The target was the single-stranded DNA-binding protein of Sphingobium quisquiliarum. Its site was a patch of β-strands mixing aliphatic and acidic side chains, together with the long tail that follows them.

Target sequence: MSKSINRVQLLGNIGREPEIKTTNGGIRVATLSVATSESWKDKQSGDWHERTEWHRVVVWSPVLVKRIEEQVTTGTPVIVEGKLETRMWEHDGQKKYVTEIVVRPYVGDLIVLNRRSIEPKADTAPEDFTPAPSAADYFQGAAVPVNELEDEIPF

Starting minibinder, 87 residues: HLIIMPPPVALENARWLFKQIHDNFGGEPQFVTSLLALRRIIRRLEEALATPSGELPPEEMERITRQLNDIFRKFMRRRAEARAAAQ

Co-folded model of the target and the binder:
């Protein structure tokens, strides 16, 4: 059978405060709510619309759970990589389903971004940069033309 | 032909590149995949360098070198755009 791909990447913001629980086996698990938003102009009315999707993210990596506990709160911008998993549960005899983005060690990740999302970095002057000591020697091997390199890189 | 980075050099370059992208462009959607890839590369290199041999398979090092060079080129292009906009 052909292999499948099940991978999700999100760039978004934490909603409600992360919930951290410990399983019976002593494994700490964090549950996150991550919002992603998009906007577009309605071509019929000319009005702007915005849609926010909320994603349930479950983190089983001990290193990432500790990072969440230390650095992540409501509003924190994050990058998430994980897999979609749908689980069934019952309440009063009714079957209910929830789809989650599951982050496990080695196959997923969570990257905490600037916790102060009010100050965008992409539109400011470049911050101080210091190239790695060997960058010029090895990145030049990526077939970057010398003229283009000199014009665009202060190395 | 591609000049393959030795693992210690690759690790140093990956860490530097991650910090540059994260600190300057971390919230931009075009770098989501780059930051995730750099985290995997850094982890893989740290694991390998923690062993006595400090080696990775050559085809893996070639792949890592190509990824680092691709991400570096993308970062440099974006940095050039940011400098132009600051003027």
């Amino acid at each position: 059978m052909s292999k499948s791909i099940n991978r999700v990447q999100l760039l978004g913001n934490i909603g409600r405060e992360p919930e951290i629980k410990t399983t019976n086996g002593g494994i700490r698990v964090a549950t996150l709510s991550v919002a992603t938003s998009e906007s577009w102009k309605d071509k019929q009315s000319g009005d702007w619309h915005e849609r926010t999707e909320w994603h349930r993210v479950v983190v089983w990596s001990p290193v990432l759970v500790k990072r969440i506990e230390e650095q992540v709160t409501t509003g924190t911008p994050v990058i998430v990589e994980g897999k979609l998993e749908t689980r069934m549960w019952e309440h009063d005899g009714q079957k209910k389903y929830v789809t989650e983005i599951v982050v496990r060690p080695y196959v997923g990740d969570l990257i905490v971004l600037n916790r102060r999302s009010i100050e965008p970095k992409a539109d400011t002057a470049p911050e101080d940069f210091t190239p790695a000591p060997s960058a010029a020697d090895y990145f030049q091997g990526a077939a970057v033309p010398v003229n283009e390199l000199e014009d665009e890189i202060p190395f | 032909h591609l000049i393959i980075m030795p693992p210690p050099v690759a690790l140093e370059n990956a860490r530097w590149l991650f910090k540059q992208i994260h600190d300057n462009f971390g919230g931009e959607p075009q770098f989501v995949t780059s930051l995730l890839a750099l985290r995997r590369i850094i982890r893989r290199l740290e694991e390998a360098l923690a062993t006595p041999s400090g080696e990775l398979p050559p085809e893996e090092m070639e792949r890592i070198t190509r990824q680092l060079n691709d991400i570096f080129r993308k970062f440099m292009r974006r940095r050039a755009e940011a400098r132009a906009a600051a003027q």

Every structure and every verdict on binding here came from computation, and none from experiment.

At the start, the binder's second helix laid Val32, Leu35 and Leu36 against target Ile79, while its Arg39 and Arg40 paired with target Asp109 and Glu81. Each round made swaps in the parent, the best binder so far.

Round 1 tried L36M and R78K. Leu36 sat among target Gln9, Ile79, Glu81 and Ile111; Arg78 had no regular partner. The variant was far less likely to bind, by the model, and could not be placed reliably. Flexible methionine may fill that spot poorly, though the swaps were not separated.

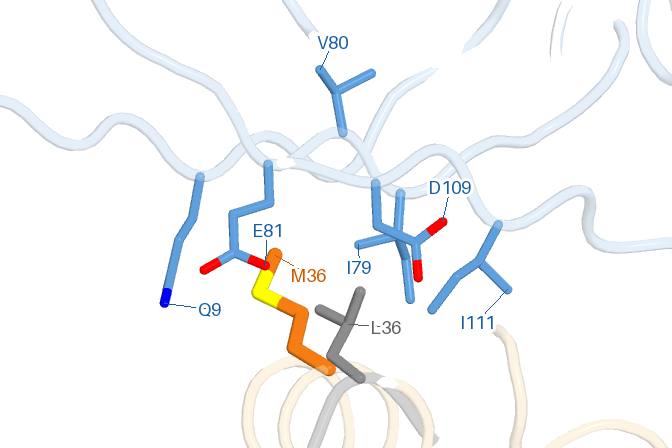
L36M near target Gln9, Ile79, Glu81 and Ile111, with the old side chain gray, the new orange and target residues blue. Here and below, any dashes link polar atoms that lie close in one sampled model; some don't hold up in repeat predictions, and the text doesn't count them.

Round 2 combined I3P, H22N and A82Q. Ile3 lay on target Tyr138, His22 hydrogen-bonded to the backbone of target Val112, and Ala82 grazed target Pro126. Predicted binding improved, and this became the parent. Asn22 bonded to the target backbone at both Val112 and Asn114 and leaned on Leu113, while binder Asp23 also engaged Asn114. Pro3 kept the tyrosine contact and Gln82 was free, so the compact amide at 22, well suited to exposed backbone, was the likeliest contributor.

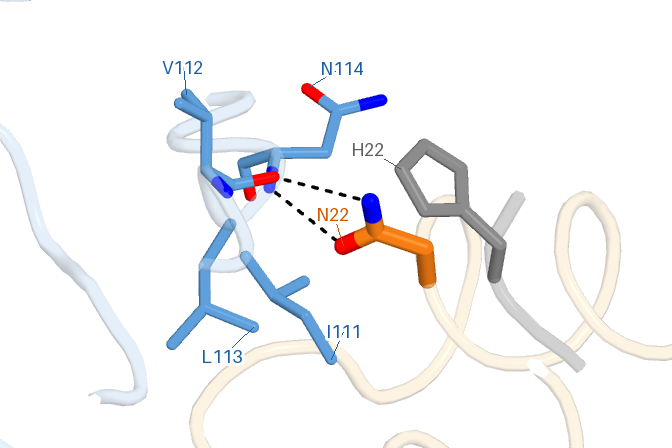
H22N beside target Val112, Leu113 and Asn114.

Round 3 made N24Q, G26P and L45A. Of the old residues only Gly26 reached the target, brushing its Leu113. Predicted binding was weaker. In a shifted pose, Pro26 rested on target Asn114 and Gln24 just reached target Asp123. Those contacts do not explain the loss; shortening Leu45 may have loosened the binder's own fold.

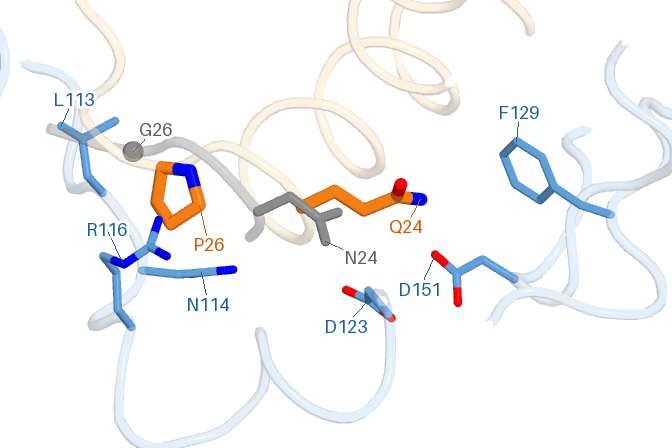
N24Q and G26P with target Leu113, Asn114, Arg116 and Asp123.

Round 4 brought D23E, T33N and M76F. Asp23 bonded to target Asn114, Thr33 skimmed target Gln9, and Met76 had no partner. Predicted binding was essentially unchanged, so the parent stayed. Glu23 formed a salt bridge with target Arg116 and Asn33 bonded to Gln9, gains perhaps offset as binder Met5 and Pro6 left the tail's aromatic rings.

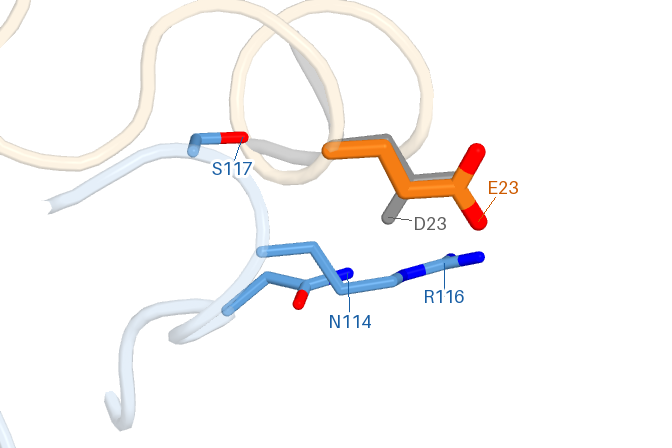
D23E near target Asn114, Arg116 and Ser117, with the old binder overlaid on the new pose.

Round 5 paired G26P with P29V. Gly26 brushed target Leu113, and Pro29 sat on target Leu11. Predicted binding was stronger, and both swaps were carried forward. Val29 eased away from Leu11, while Pro26 settled against target Asn114, Arg116 and Ser117. The backbones of binder residues 22, 23 and 24 gained hydrogen bonds to target Asn114, Ile118 and Ser117, respectively. Proline plausibly stiffened the loop for this pairing, although round 3 showed that it did not guarantee a gain.

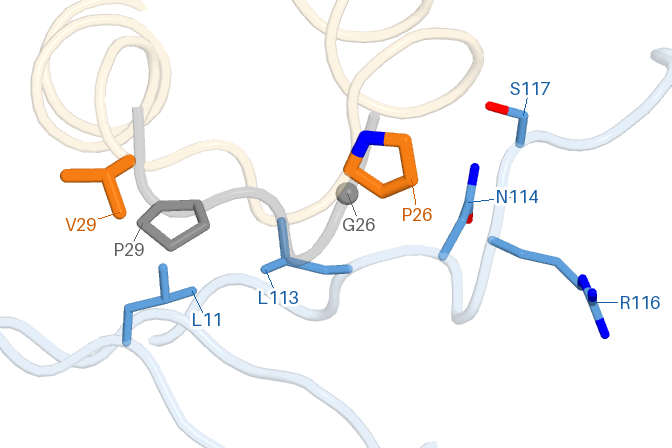
G26P and P29V with target Leu11, Asn114, Arg116 and Ser117.

Round 6 introduced W16Y and S34M, where neither old residue held a lasting contact. Predicted binding fell sharply. Tyr16 found target Phe129, but the binder moved and lost its hold on target Ser117 and Ile118, probably a poor exchange.

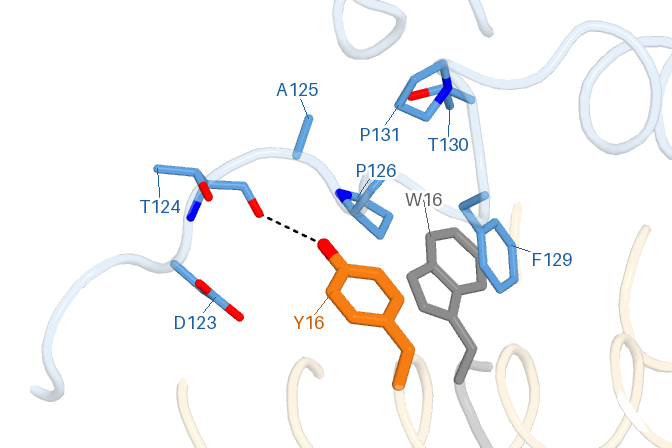
W16Y near target Pro126, Phe129, Thr130 and Pro131.

Round 7 tested V9L, N22F and T51S. Only Asn22 was engaged, along target Val112 to Asn114. By the model, the variant was much less likely to bind, and no dependable placement emerged. Phenylalanine cannot make the side-chain hydrogen bonds that histidine and asparagine both offered, which makes it the main suspect.

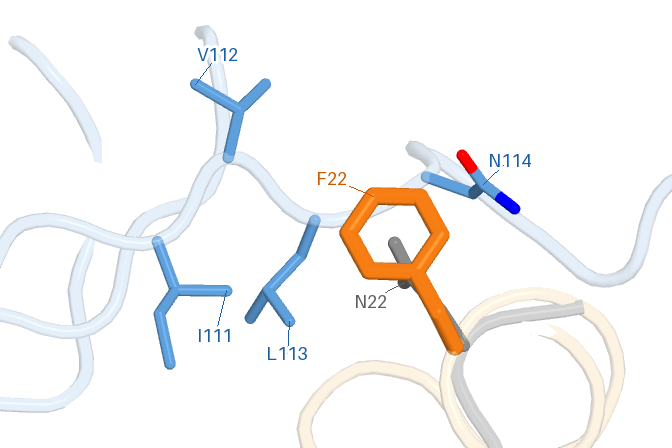
N22F beside target Val112, Leu113 and Asn114, with the variant overlaid on the parent's pose.

Round 8 made L35Y, E47D and R77D. Leu35 lay on target Ile79, Glu47 grazed target Tyr106, and Arg77 was free. Predicted binding was reduced. Tyr35 extended to target Ile111 and Leu113, but hydrogen bonds to target Val112, Ser117 and Ile118 disappeared. The larger ring may have pushed the binder out of register.

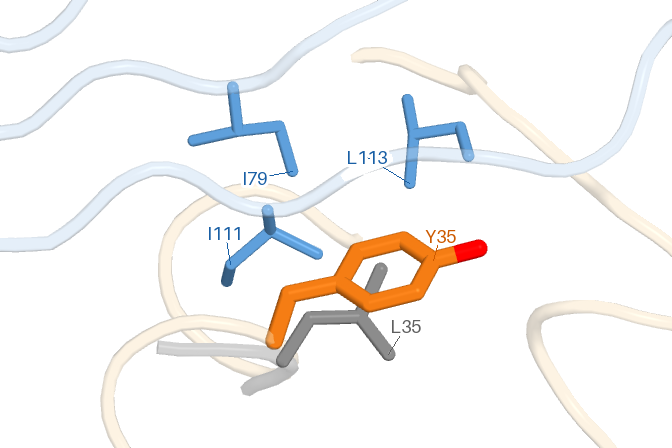
L35Y against target Ile79, Ile111 and Leu113.

Round 9 joined L2I with R39K. Leu2 skimmed target Tyr138; Arg39 lay on target Ile111 and bridged to Asp109, close to the target's positive Arg67. Predicted binding was far weaker. The pose moved, yet Lys39 kept those contacts and added a bond to the backbone of target Leu110, while Ile2 lost only a glancing touch. The contacts leave this drop unexplained.

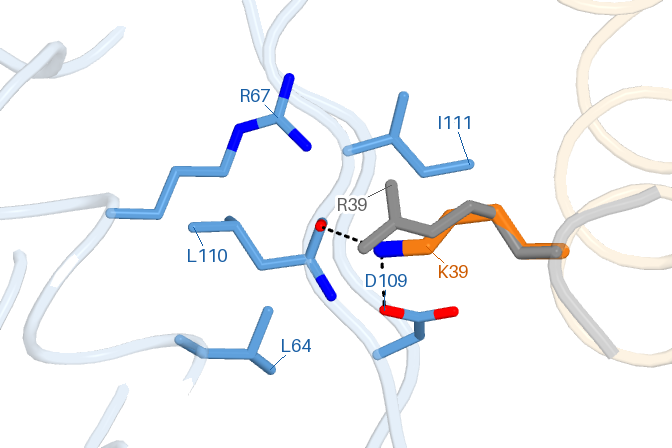
R39K among target Arg67, Asp109, Leu110 and Ile111.

Round 10 tried M5F, T33I and R40K. Met5 was by then unengaged, Thr33 brushed target Gln9, and Arg40 paired with target Glu81. Predicted binding dropped steeply. Phe5 met target Tyr138 and Phe139, Ile33 met target Ile153, and Lys40 kept the salt bridge. The added hydrophobic contact apparently could not repay losing target Ser117 and Ile118.

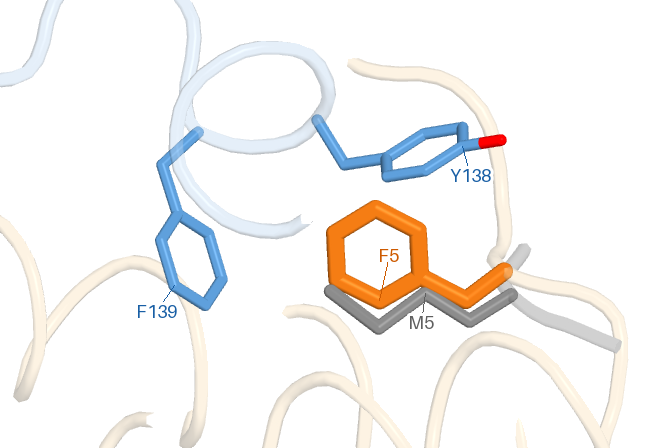
M5F with target Tyr138 and Phe139.

Round 11 combined L36F and E47L. Leu36 still nestled between target Gln9, Ile79, Glu81 and Ile111, and Glu47 just reached target Tyr106. The model made this variant far less likely to bind. Phe36 added target Val80 and Asp109 as the pose changed, and Leu47 made no lasting contact. Taken with round 1, this suggests a spot shaped for leucine, though neither round isolated it.

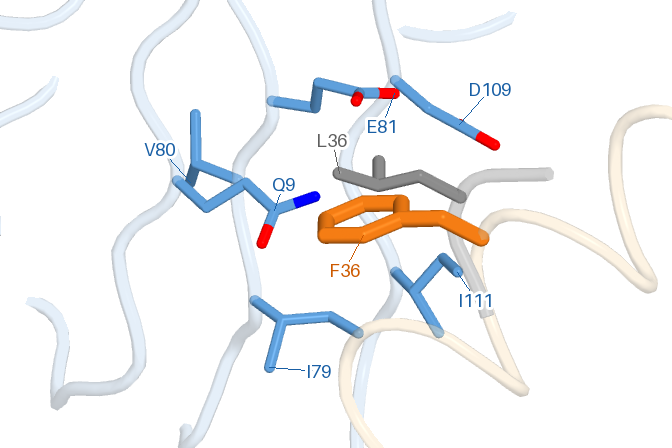
L36F among target Gln9, Ile79, Val80, Glu81, Asp109 and Ile111.

Round 12 placed M76I and E81Y in the binder's third helix, at positions without regular target partners. Predicted binding was greatly reduced. The new side chains found no partners either, yet the contacts with target Ser117 and Ile118 were lost, perhaps through altered packing between the binder's helices.

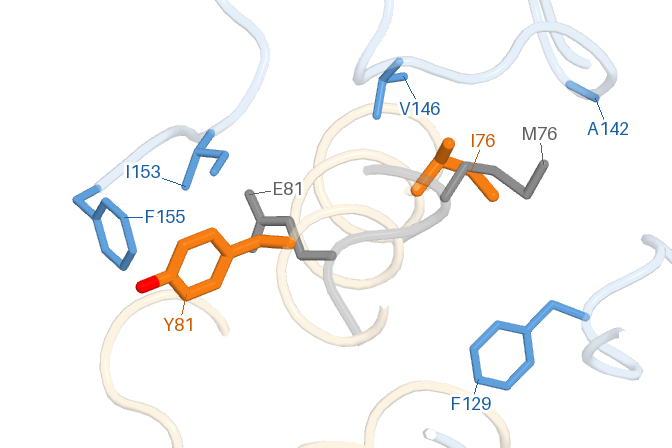
Binder swaps M76I and E81Y with target Phe129, Ile153 and Phe155.

Round 13 restored starting residues through N22H, P26G and Q82A. Asn22 and Pro26 lined the target between Val112 and Ser117, while Gln82 was free. Predicted binding weakened. His22 bonded to target Val112 and Ser117 but not Asn114, Gly26 and Ala82 made only light contact, and binder Asp23 lost its hydrogen bonds. New contacts with target Phe129 and Thr130 seemingly did not compensate.

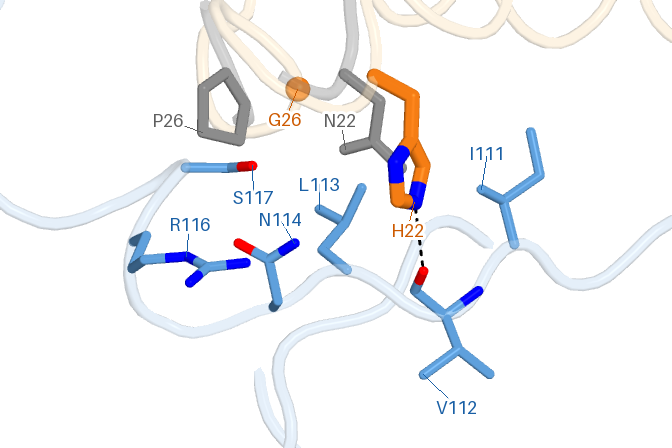
N22H and P26G along target Val112, Asn114, Arg116 and Ser117.

Round 14 tested L2V and F75W. Leu2 grazed target Tyr138, and Phe75 had no consistent contact. Predicted binding came out much weaker. Neither replacement engaged the target, but the hold on its Ser117 and Ile118 slipped again, suggesting an indirect effect.

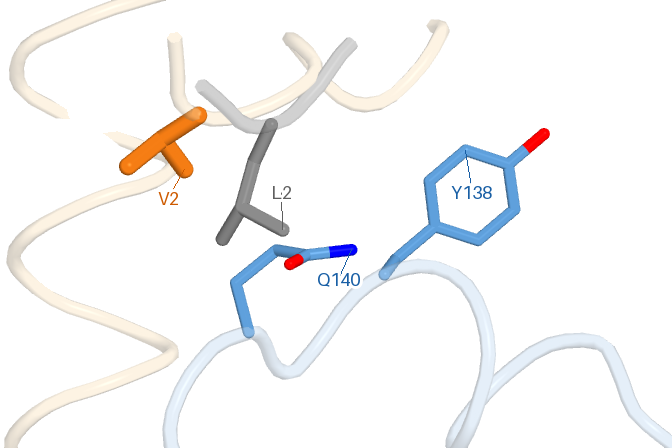
L2V near target Tyr138 and Gln140.

Round 15 made P6S, N24Q and N69Y. Only Asn24 was engaged, through a backbone bond to target Ser117. The variant was more likely to bind, by the model, and became the parent. Gln24 kept that bond and reached target Pro120, while Tyr69 lay on target Pro131. Ser6 stayed free, and binder Pro26 left target Arg116. Longer side chains covering the tail's proline rings could explain the gain, but no single swap can claim it.

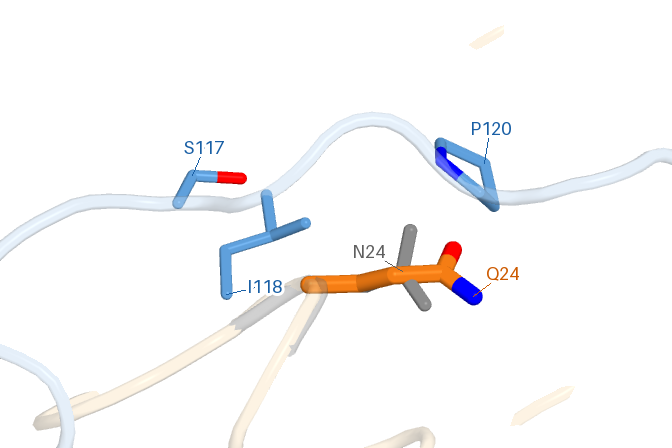
N24Q with target Ser117, Ile118 and Pro120, with the old binder overlaid on the new pose.

Round 16 brought E28D, T33S and R63E. Thr33 skimmed target Gln9, and the others had no partners. Predicted binding held about level, and the parent was kept. Ser33 made the same light touch and the new acids stayed unengaged, as might be expected of peripheral positions.

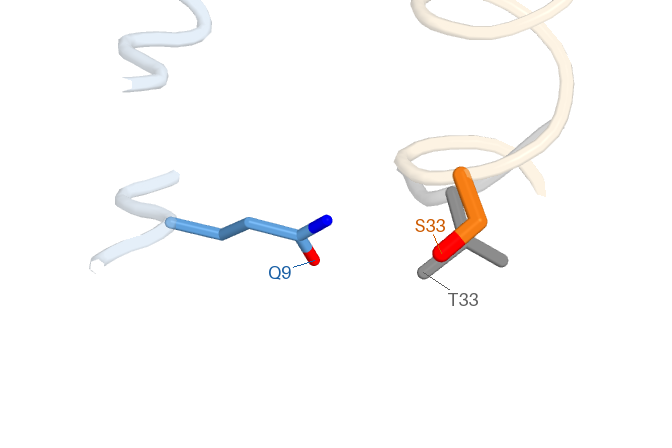
T33S beside target Gln9.

Round 17 tried E12S, P26K and R43N. Glu12 was free, Pro26 rested on target Asn114 and Ser117, and Arg43 lay on target Tyr106. Predicted binding was far weaker. Lys26 bonded to the backbone of target Asn114 and Arg115, but binder Asn22 lost its own backbone bond to Asn114, and Asn43 missed the tyrosine. A looser loop, the lost aromatic contact or both may have been responsible.

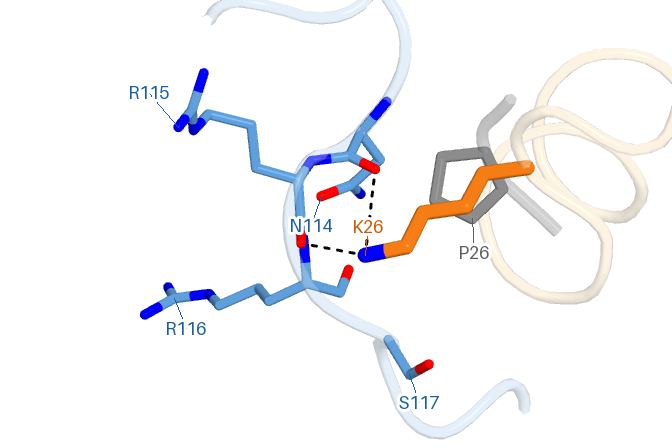
P26K with target Asn114, Arg115, Arg116 and Ser117.

The best design was that of round 15, carrying I3P, P6S, H22N, N24Q, G26P, P29V, N69Y and A82Q. Its interface was modelled with confidence, and its predicted binding was far stronger than at the start.

Final sequence: HLPIMSPPVALENARWLFKQINDQFPGEVQFVTSLLALRRIIRRLEEALATPSGELPPEEMERITRQLYDIFRKFMRRRAEQRAAAQ

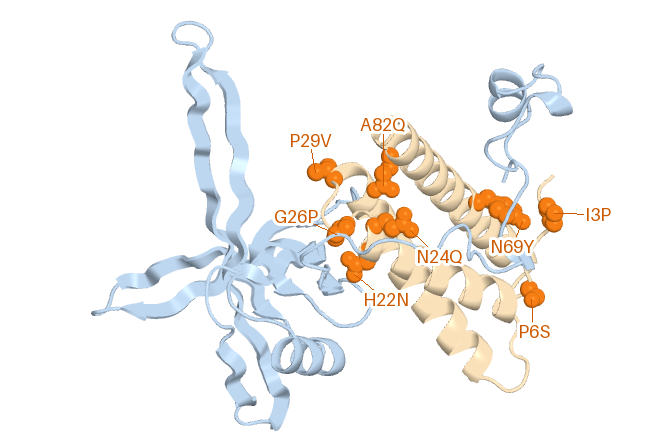
The final complex, with the target pale blue, the binder pale orange and side chains changed from the start as orange spheres.

For this target, the predictions favored aliphatic Val32, Leu35 and Leu36 over the target's Ile79, with binder Phe18 on its Ile111. Around them they favored arginines at binder positions 39, 40 and 43, facing target Asp109, Glu81 and Tyr106. Along target Val112 to Pro120, they preferred the binder's hydrogen-bonding Asn22, Asp23 and Gln24, followed by a rigid Pro26. Farther along the tail, binder aromatics Trp16, Tyr69 and Phe72 covered target Pro126, Phe129 and Pro131.

The predictions disfavored designs with aromatic rings at binder positions 22, 35 or 36, methionine at 36, or lysine at 26, 39 or 40, though each came with other swaps. Most consistently, they went against designs that gave up the backbone bonds to target Ser117 and Ile118, even when new contacts formed elsewhere.